The target was the inhibitor I9 domain of subtilisin-like protease 9 from Arthroderma otae, and the binder was a 126-residue nanobody.

Target sequence: SYIVVMKGAVTEAEFKDHQVWASRIHRRSKRDGAADGLDGLKTTFDFQGFKAYCGTFDKESIERITRSSDVDYVEADRVVKM

Starting nanobody: EVQLQASGGGLVQAGGSLRLSCAASGRILRILIMAWFRQAPGKEREFVTAINWRRGTTSYTDSVKGRFTISRDNAKNTVYLEMNSLKPEDTAVYYCATVVLETDAVTGDGAMNLYWGQGTQVTVSS

The predicted pose of the binder on its target:
């Protein structure tokens, strides 16, 4: 699970375009069998210029997302396993 | 659940200063952003300032630029608002807000949520 935080200059329209693009990356990875059991983009958040989303992505997909010019940083979600 | 405790409000003369603080507690994996909003009587709550927790980058509404400074203490999960050159129009209830990553107490899954504090009154007399 990962949290993707967008750069501060990213507009609402650019954020929506990024979400579409990230979802396409996931769909291709799932078609190839690399993302079995993963959901891709799950939840988005937009609070006064802070734009972020979380999701479950395979390693290759998240590496591609991290390289996007719109992404400030990505954090691995180290949630306590239950 | 996450709780926000805001303090430091009060009555001050125009031109004066106040410092507000807001501490987050509870089961928090990561703070993502902390912010201050304010609400004057008869008006809608408006954004004042925010700080990106990891980067330390800040944003301010135009009416407070140069007068207000947001800062953070990562170790204490606390945000501060230094308010200088206060004006009567700054009179409002000031609310802190946070976006956090937390663990759902029932499922154990991570969740990204927004929380609000109860607010602290700032009154600026002329």
């Amino acid at each position: 699970s990962y949290i993707v935080v967008m750069k501060g200059a990213v507009t609402e329209a650019e954020f929506k375009d990024h979400q579409v693009w990230a979802s396409r990356i996931h769909r291709r990875s799932k078609r190839d069998g690399a993302a079995d059991g993963l959901d891709g983009l799950k939840t988005t958040f937009d609070f006064q210029g802070f734009k972020a989303y979380c999701g479950t992505f395979d390693k290759e997909s998240i590496e591609r997302i991290t390289r996007s010019s719109d992404v400030d940083y990505v954090e691995a979600d180290r949630v306590v396993k239950m | 659940e996450v709780q926000l405790q805001a303090s430091g409000g009060g009555l001050v003369q125009a031109g004066g200063s106040l410092r507000l603080s807001c501490a987050a507690s509870g089961r928090i994996l990561r703070i993502l952003i902390m912010a201050w909003f304010r609400q004057a009587p008869g008006k809608e709550r408006e954004f004042v300032t925010a700080i990106n927790w990891r980067r330390g980058t800040t944003s301010y509404t135009d009416s407070v630029k140069g007068r207000f400074t947001i800062s953070r203490d990562n170790a204490k999960n606390t945000v501060y608002l230094e308010m200088n050159s206060l004006k009567p129009e700054d009179t409002a209830v000031y609310y802190c807000a946070t976006v956090v990553l937390e663990t759902d107490a029932v499922t154990g899954d991570g969740a990204m949520n927004l929380y609000w504090g109860q607010g602290t009154q700032v009154t600026v007399s002329s």

The site lay across the target's strands and neighboring loops. It combined a hydrophobic patch (Ile3, Phe45, Phe47, Phe50) with a largely charged edge (Asp72, Tyr73, Glu75, Asp77, Arg78). Residues are numbered sequentially along each chain, not by an antibody scheme, and all changes were to the binder. Every structure and outcome was computed, and nothing was measured in a laboratory.

## Trial 1

With Val99Leu/Gly108Ser/Gly110Ser, the binder was predicted to perform like the starting design, which remained the working design. Leu99 kept target Phe45 but traded Phe47 for Phe50, one aromatic partner for another. Ser110 gained a hydrogen bond to target Asp77, while position 108 still had no lasting contact.

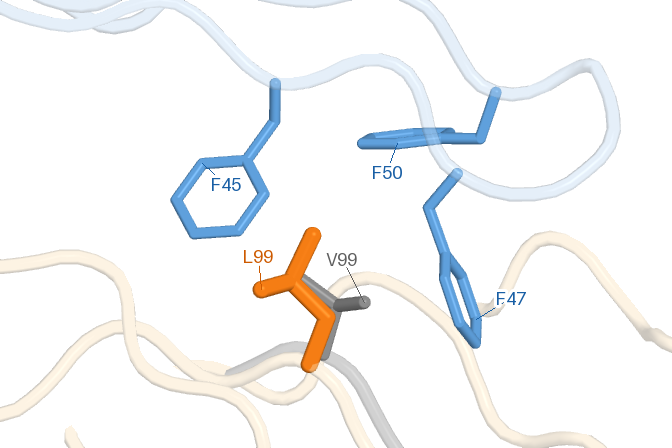
Val99Leu beside target Phe45, Phe47 and Phe50, with old side chains gray, new ones orange and target residues blue in all close-ups. These views use one predicted model apiece and draw its polar contacts as dashes; the text counts only contacts that most of the models share.

## Trial 2

Consider Arg54Ile/Arg55Tyr/Gly108Val, which lowered predicted affinity. The variant could not be placed reliably. The CDR2 arginines had formed salt bridges with target Glu75 and Asp72 and rested against Tyr73, so removing their positive charges was a plausible cause.

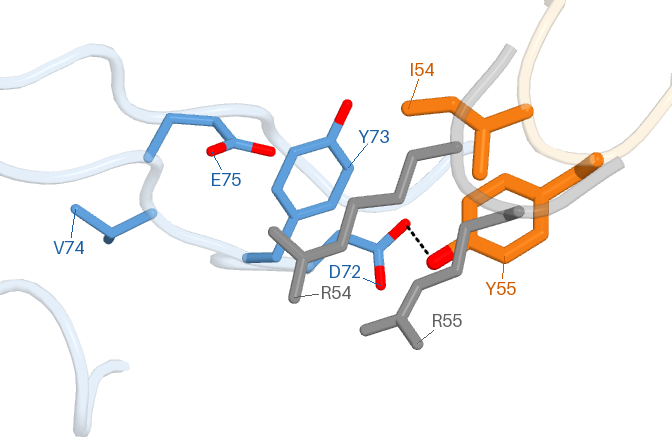
Arg54Ile/Arg55Tyr beside target Asp72, Tyr73 and Glu75.

## Trial 3

Leu29Phe/Ile33Val/Asn52Leu had essentially no effect on predicted binding. Phe29 reached target Val79, Val33 added Phe47 to its contact with Phe50, and Leu52 met Phe50, which asparagine had only grazed. These extra hydrophobic contacts brought no net benefit and were not kept.

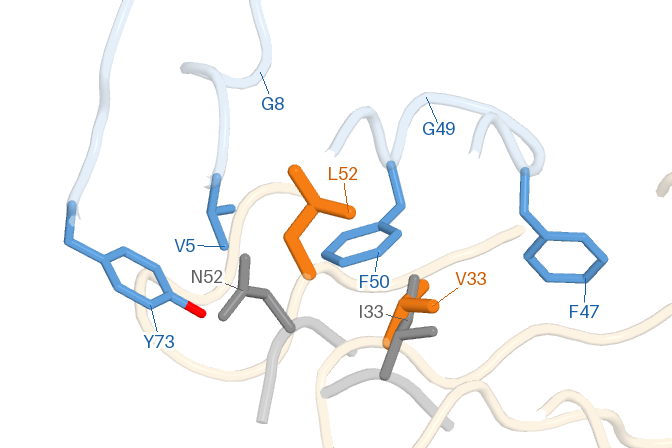
Ile33Val/Asn52Leu beside target Phe47, Phe50 and Tyr73.

## Trial 4

The Asn52Val/Gly110Arg/Leu114Met variant was predicted to associate less readily than the working design. Its position on the target was uncertain. Leu114 had lain against target Phe45 and Phe47, whereas the other two residues had made only marginal contact; no single cause could be identified.

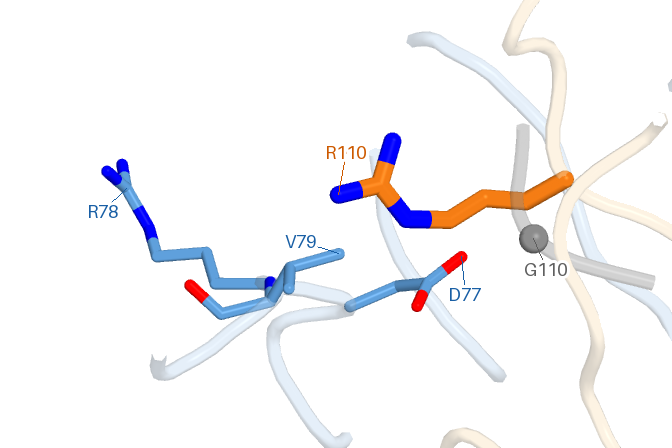
Gly110Arg beside target Asp77, Arg78 and Val79.

## Trial 5

For Leu32Asp/Glu102Leu/Thr103Ile, the result was a large predicted gain, and this became the working design. The binder shifted on the target. In CDR1, Asp32 gave up leucine's contact with target Phe50 for a salt bridge to Arg78, despite the like charge of nearby Glu75.

In CDR3, Leu102 met target Val80, where glutamate had found no steady partner. Ile103 nestled against target Ser1, Ile3, Cys54 and Arg78, whereas threonine had only brushed Val79. Burying nonpolar side chains and pairing charges probably helped, but the credit belonged to the set.

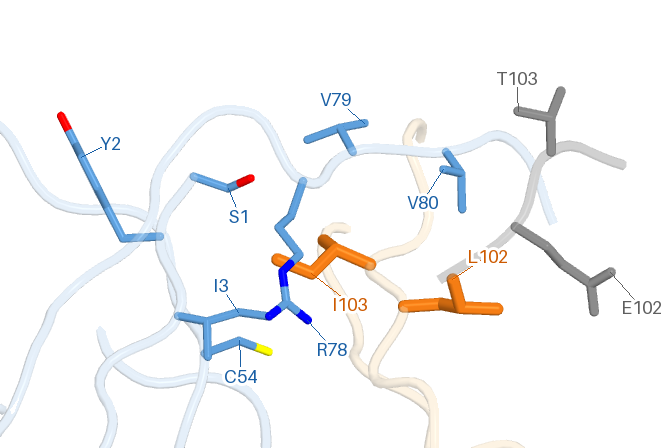
Thr103Ile/Glu102Leu beside target Ile3, Cys54, Arg78 and Val80, with the old binder laid onto the new pose.

## Trial 6

Predicted binding of the Arg54Met/Leu101Trp/Asp104Val variant was much weaker than that of the working design. No dependable pose emerged. Methionine could not retain the salt bridge to target Glu75, and tryptophan may have crowded the space Leu101 occupied among target Ile3, Phe45 and Phe50.

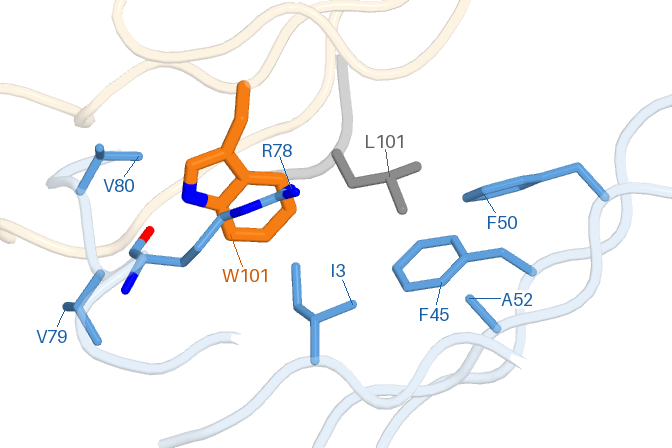
Leu101Trp beside target Ile3, Phe45 and Phe50, with the variant laid onto the earlier design's pose.

## Trial 7

With Ile103Val/Gly110Leu, the binder was predicted to fall far short of the working design. It could not be positioned with confidence. Valine shortened a well-contacted side chain, and leucine replaced a flexible glycine whose backbone had hydrogen-bonded to target Thr43. This trial alone could not separate the two effects.

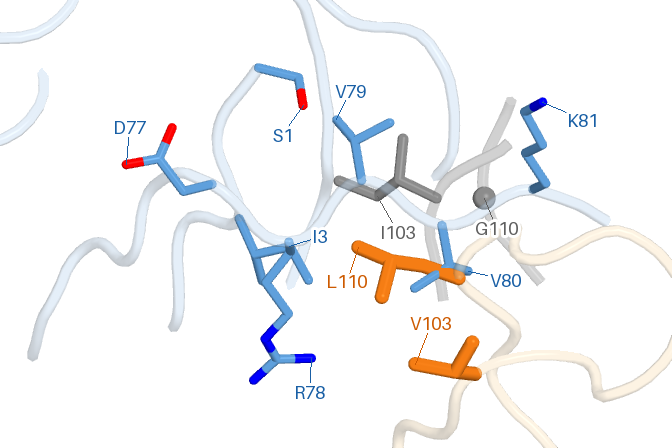
Ile103Val/Gly110Leu with target Ile3, Asp77 and Arg78, the variant laid onto the earlier design's pose.

## Trial 8

Consider Ile103Val/Ala105Ser, which left predicted affinity about level and was not kept. Val103 retained target Ile3 and Cys54 while losing Ser1 and Arg78, and position 105 remained peripheral. Since valine was tolerated here, Gly110Leu was the likelier cause of the preceding loss.

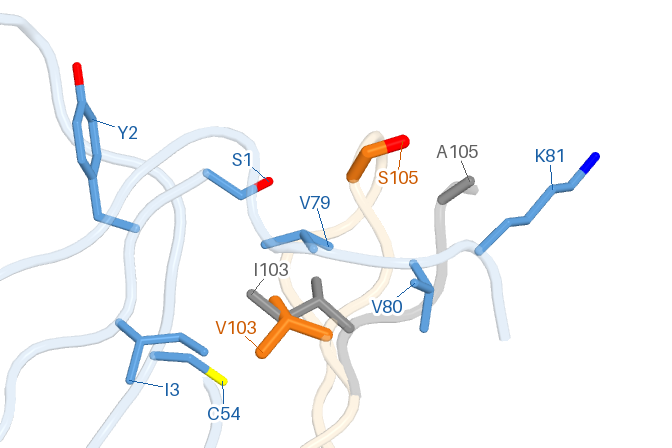
Ile103Val/Ala105Ser beside target Ile3, Cys54 and Val80.

## Trial 9

The predicted effect of Asp32Tyr/Arg54Ser/Ala111Phe was unfavorable. The binder adopted a different pose, with Tyr32 touching target Phe50 and hydrogen-bonding to Glu75, and Phe111 lying against target Lys81. These contacts apparently did not repay the lost salt bridges from Asp32 to target Arg78 and from Arg54 to target Glu75.

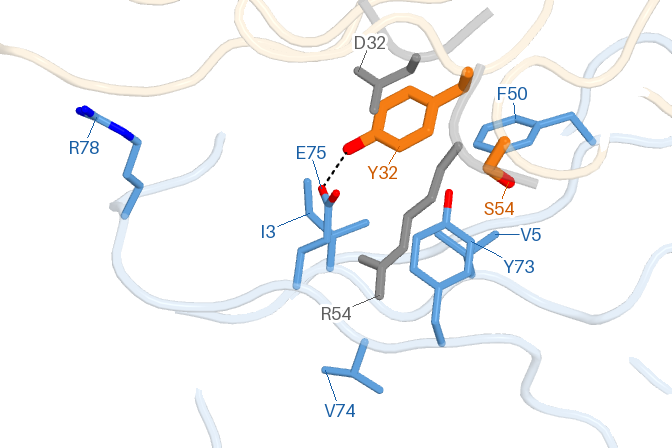
Asp32Tyr/Arg54Ser beside target Phe50, Tyr73, Glu75 and Arg78.

## Trial 10

The Asp109Gly/Gly110Trp variant was predicted to associate more readily, and it became the working design. Position 109 lost its salt bridge to target Lys42. However, Trp110 spread across target Ile3, Thr43, Thr44, Phe45, Tyr53 and Cys54, and hydrogen-bonded to the Thr44 backbone.

Tryptophan's broad ring and polar NH suited this mixed surface. Gly109 may have restored flexibility given up at 110, which could also explain why leucine had fared differently, but neither change was tested alone.

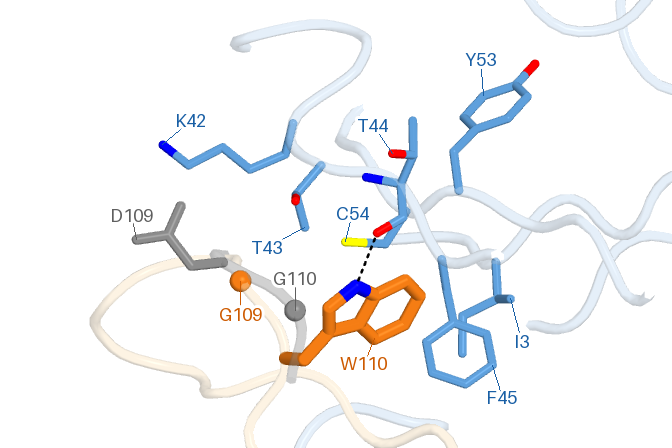
Gly110Trp/Asp109Gly beside target Ile3, Lys42, Thr44, Phe45 and Cys54.

## Trial 11

For Ile33Ala/Ile103Thr/Ala105Pro, the result was a large predicted loss. Ala33 still touched target Phe50, but the pose shifted and positions 103 and 105 disengaged. Ile103 had paired its backbone with target Arg78 and Val80, and Ala105 with Val80. Proline lacks a backbone NH and may have disrupted this pairing.

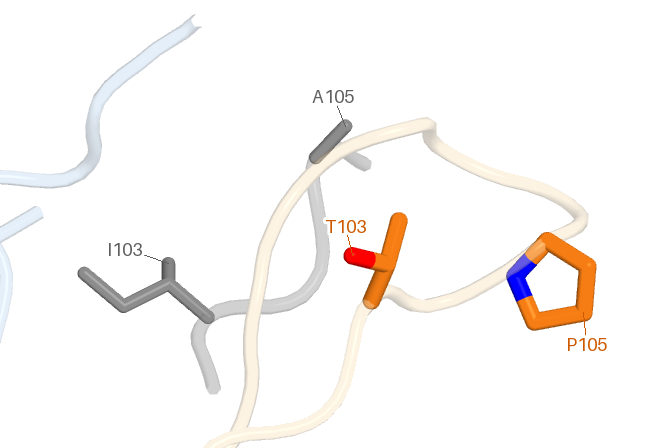
Ile103Thr/Ala105Pro, with the old binder laid onto the new pose and no target residue close enough to draw.

## Trial 12

Predicted binding of the Leu101Phe/Ile103Leu/Thr107Asp variant was much weaker. In a shifted pose, Phe101 lost target Phe50 and the backbone bond to Arg78. Leu103 left target Ile3 and Cys54, pairing its backbone with Lys81 instead, and position 107 lost its bond to target Lys42. The loop seemed to depend on side-chain shape as well as hydrophobicity.

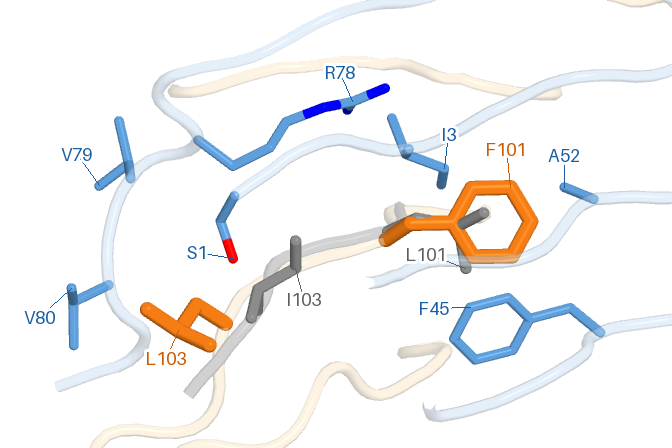
Ile103Leu/Leu101Phe beside target Ile3, Phe45, Arg78 and Val80.

## Trial 13

With Ile103Trp/Gly109Trp/Trp110Leu, the binder was predicted to underperform the working design severely. Its placement was unresolved. The changes put bulk into the space beside target Ile3 and Cys54, replaced the flexible Gly109 and removed the broad ring at 110; any of these could have contributed.

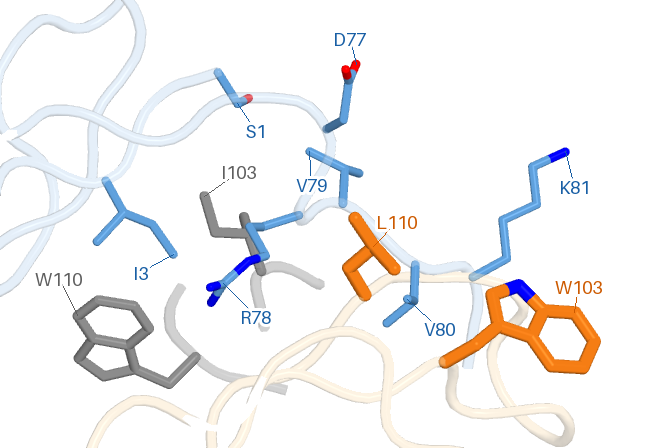
Trp110Leu/Ile103Trp with target Ile3, Arg78 and Val80, the variant laid onto the earlier design's pose.

## Trial 14

Consider Asn52Met/Ile103Thr, which sharply lowered predicted affinity. Met52 gained contact with target Val5 and Phe50. Thr103 kept its backbone pairing and hydrogen-bonded to target Asp77, but lost Ile3 and Val79. Because the similarly sized valine had been tolerated in an earlier design, threonine's polarity was a likely cause, although Met52 could not be excluded.

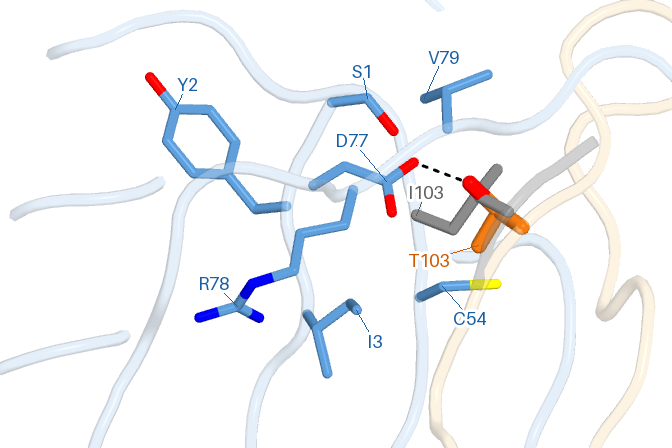
Ile103Thr beside target Ile3, Cys54, Asp77 and Val79.

## Trial 15

The predicted effect of Leu101Tyr/Leu102Tyr was strongly unfavorable. No trustworthy complex resulted. Leu101 had fitted among target Ile3, Phe45 and Phe50, and Leu102 against Arg78 and Val80. Every variant with an aromatic residue at 101 had now fared poorly, suggesting limited room, though each carried other changes.

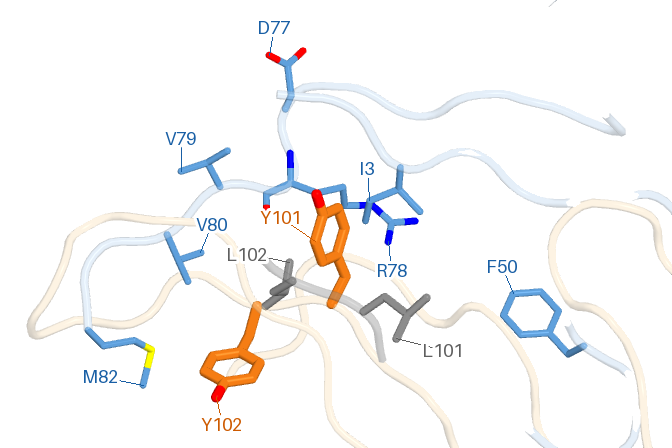
Leu101Tyr/Leu102Tyr beside target Ile3, Phe50, Arg78 and Val80, with the variant laid onto the earlier design's pose.

## Trial 16

The Arg30Tyr/Arg55Met/Ala105Val variant was predicted to associate far less readily. Tyr30 removed a like-charge encounter with target Arg78 and hydrogen-bonded to the Val79 backbone. However, Met55 lost the salt bridge and hydrogen bond to target Asp72, and Val105 lost backbone pairing with target Val80. These losses probably outweighed the new bond.

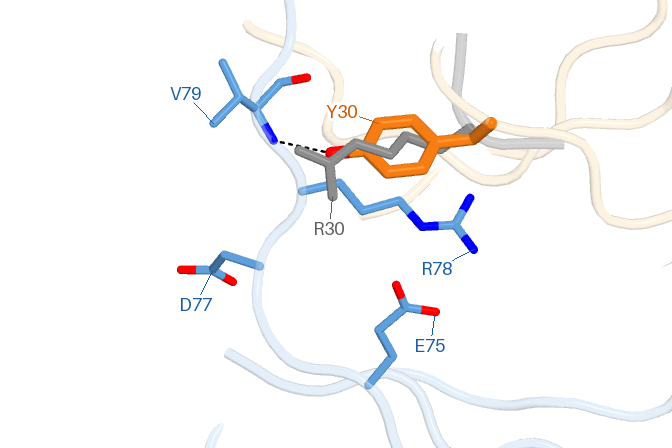
Arg30Tyr beside target Glu75, Arg78 and Val79.

## Trial 17

For Asn52Thr/Ile103Tyr/Leu114Trp, the result was a large predicted loss. Thr52 met target Phe50 and Trp114 added target Phe45, but the pose shifted. Tyr103 kept only target Val79 and lost its backbone pairing, suggesting that the ring did not fit. Binder Asp32 also lost its salt bridge to target Arg78.

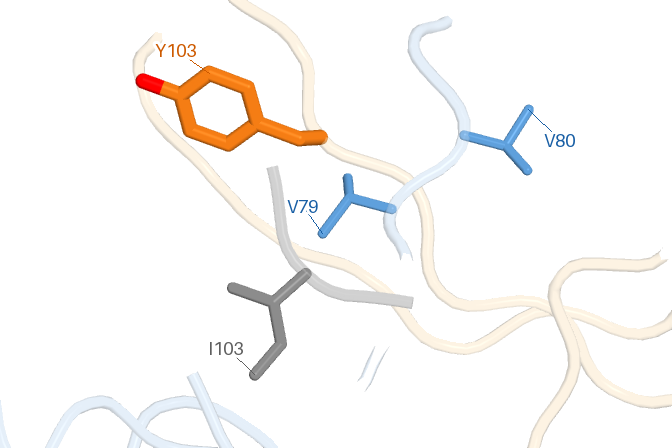
Ile103Tyr beside target Val79 and Val80, with the old binder laid onto the new pose.

## What the predictions favored

The best design came from trial 10 and carried Leu32Asp/Glu102Leu/Thr103Ile/Asp109Gly/Gly110Trp. Its interface was modelled with confidence, and its predicted binding was far better than that of the start.

Final nanobody: EVQLQASGGGLVQAGGSLRLSCAASGRILRIDIMAWFRQAPGKEREFVTAINWRRGTTSYTDSVKGRFTISRDNAKNTVYLEMNSLKPEDTAVYYCATVVLLIDAVTGGWAMNLYWGQGTQVTVSS

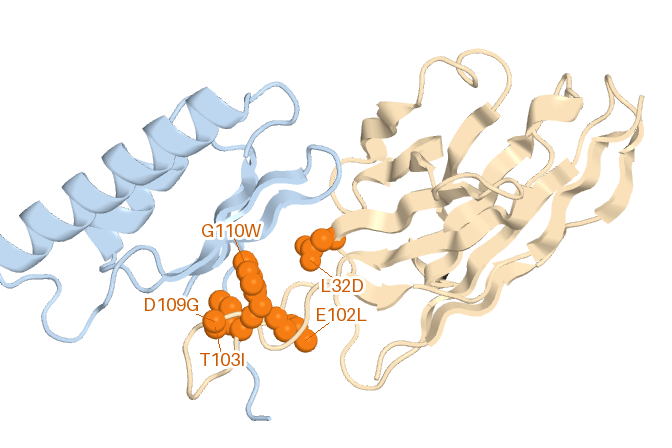
The final complex, with the target pale blue, the binder pale orange and side chains that differ from the start as orange spheres.

The predictions favored a CDR3 with leucines at 101 and 102 and a compact, branched hydrophobic residue at 103, covering target Ile3, Cys54 and Val80. Backbone bonds from binder positions 103 and 105 secured the target's Arg78–Val80 stretch. Trp110, preceded by glycine, covered the target strand around Thr44 and Phe45, while binder Ile33, Phe37, Val99 and Leu114 lined the target's phenylalanine patch. At the edge, the predictions favored complementary charges: binder Asp32, Arg54 and Arg55 opposite target Arg78, Glu75 and Asp72, respectively.

The changes to avoid, all inferred from combinations, were aromatic residues at 101 or 103, threonine or leucine at 103, proline or valine at 105, leucine at 110, and removal of either CDR2 arginine.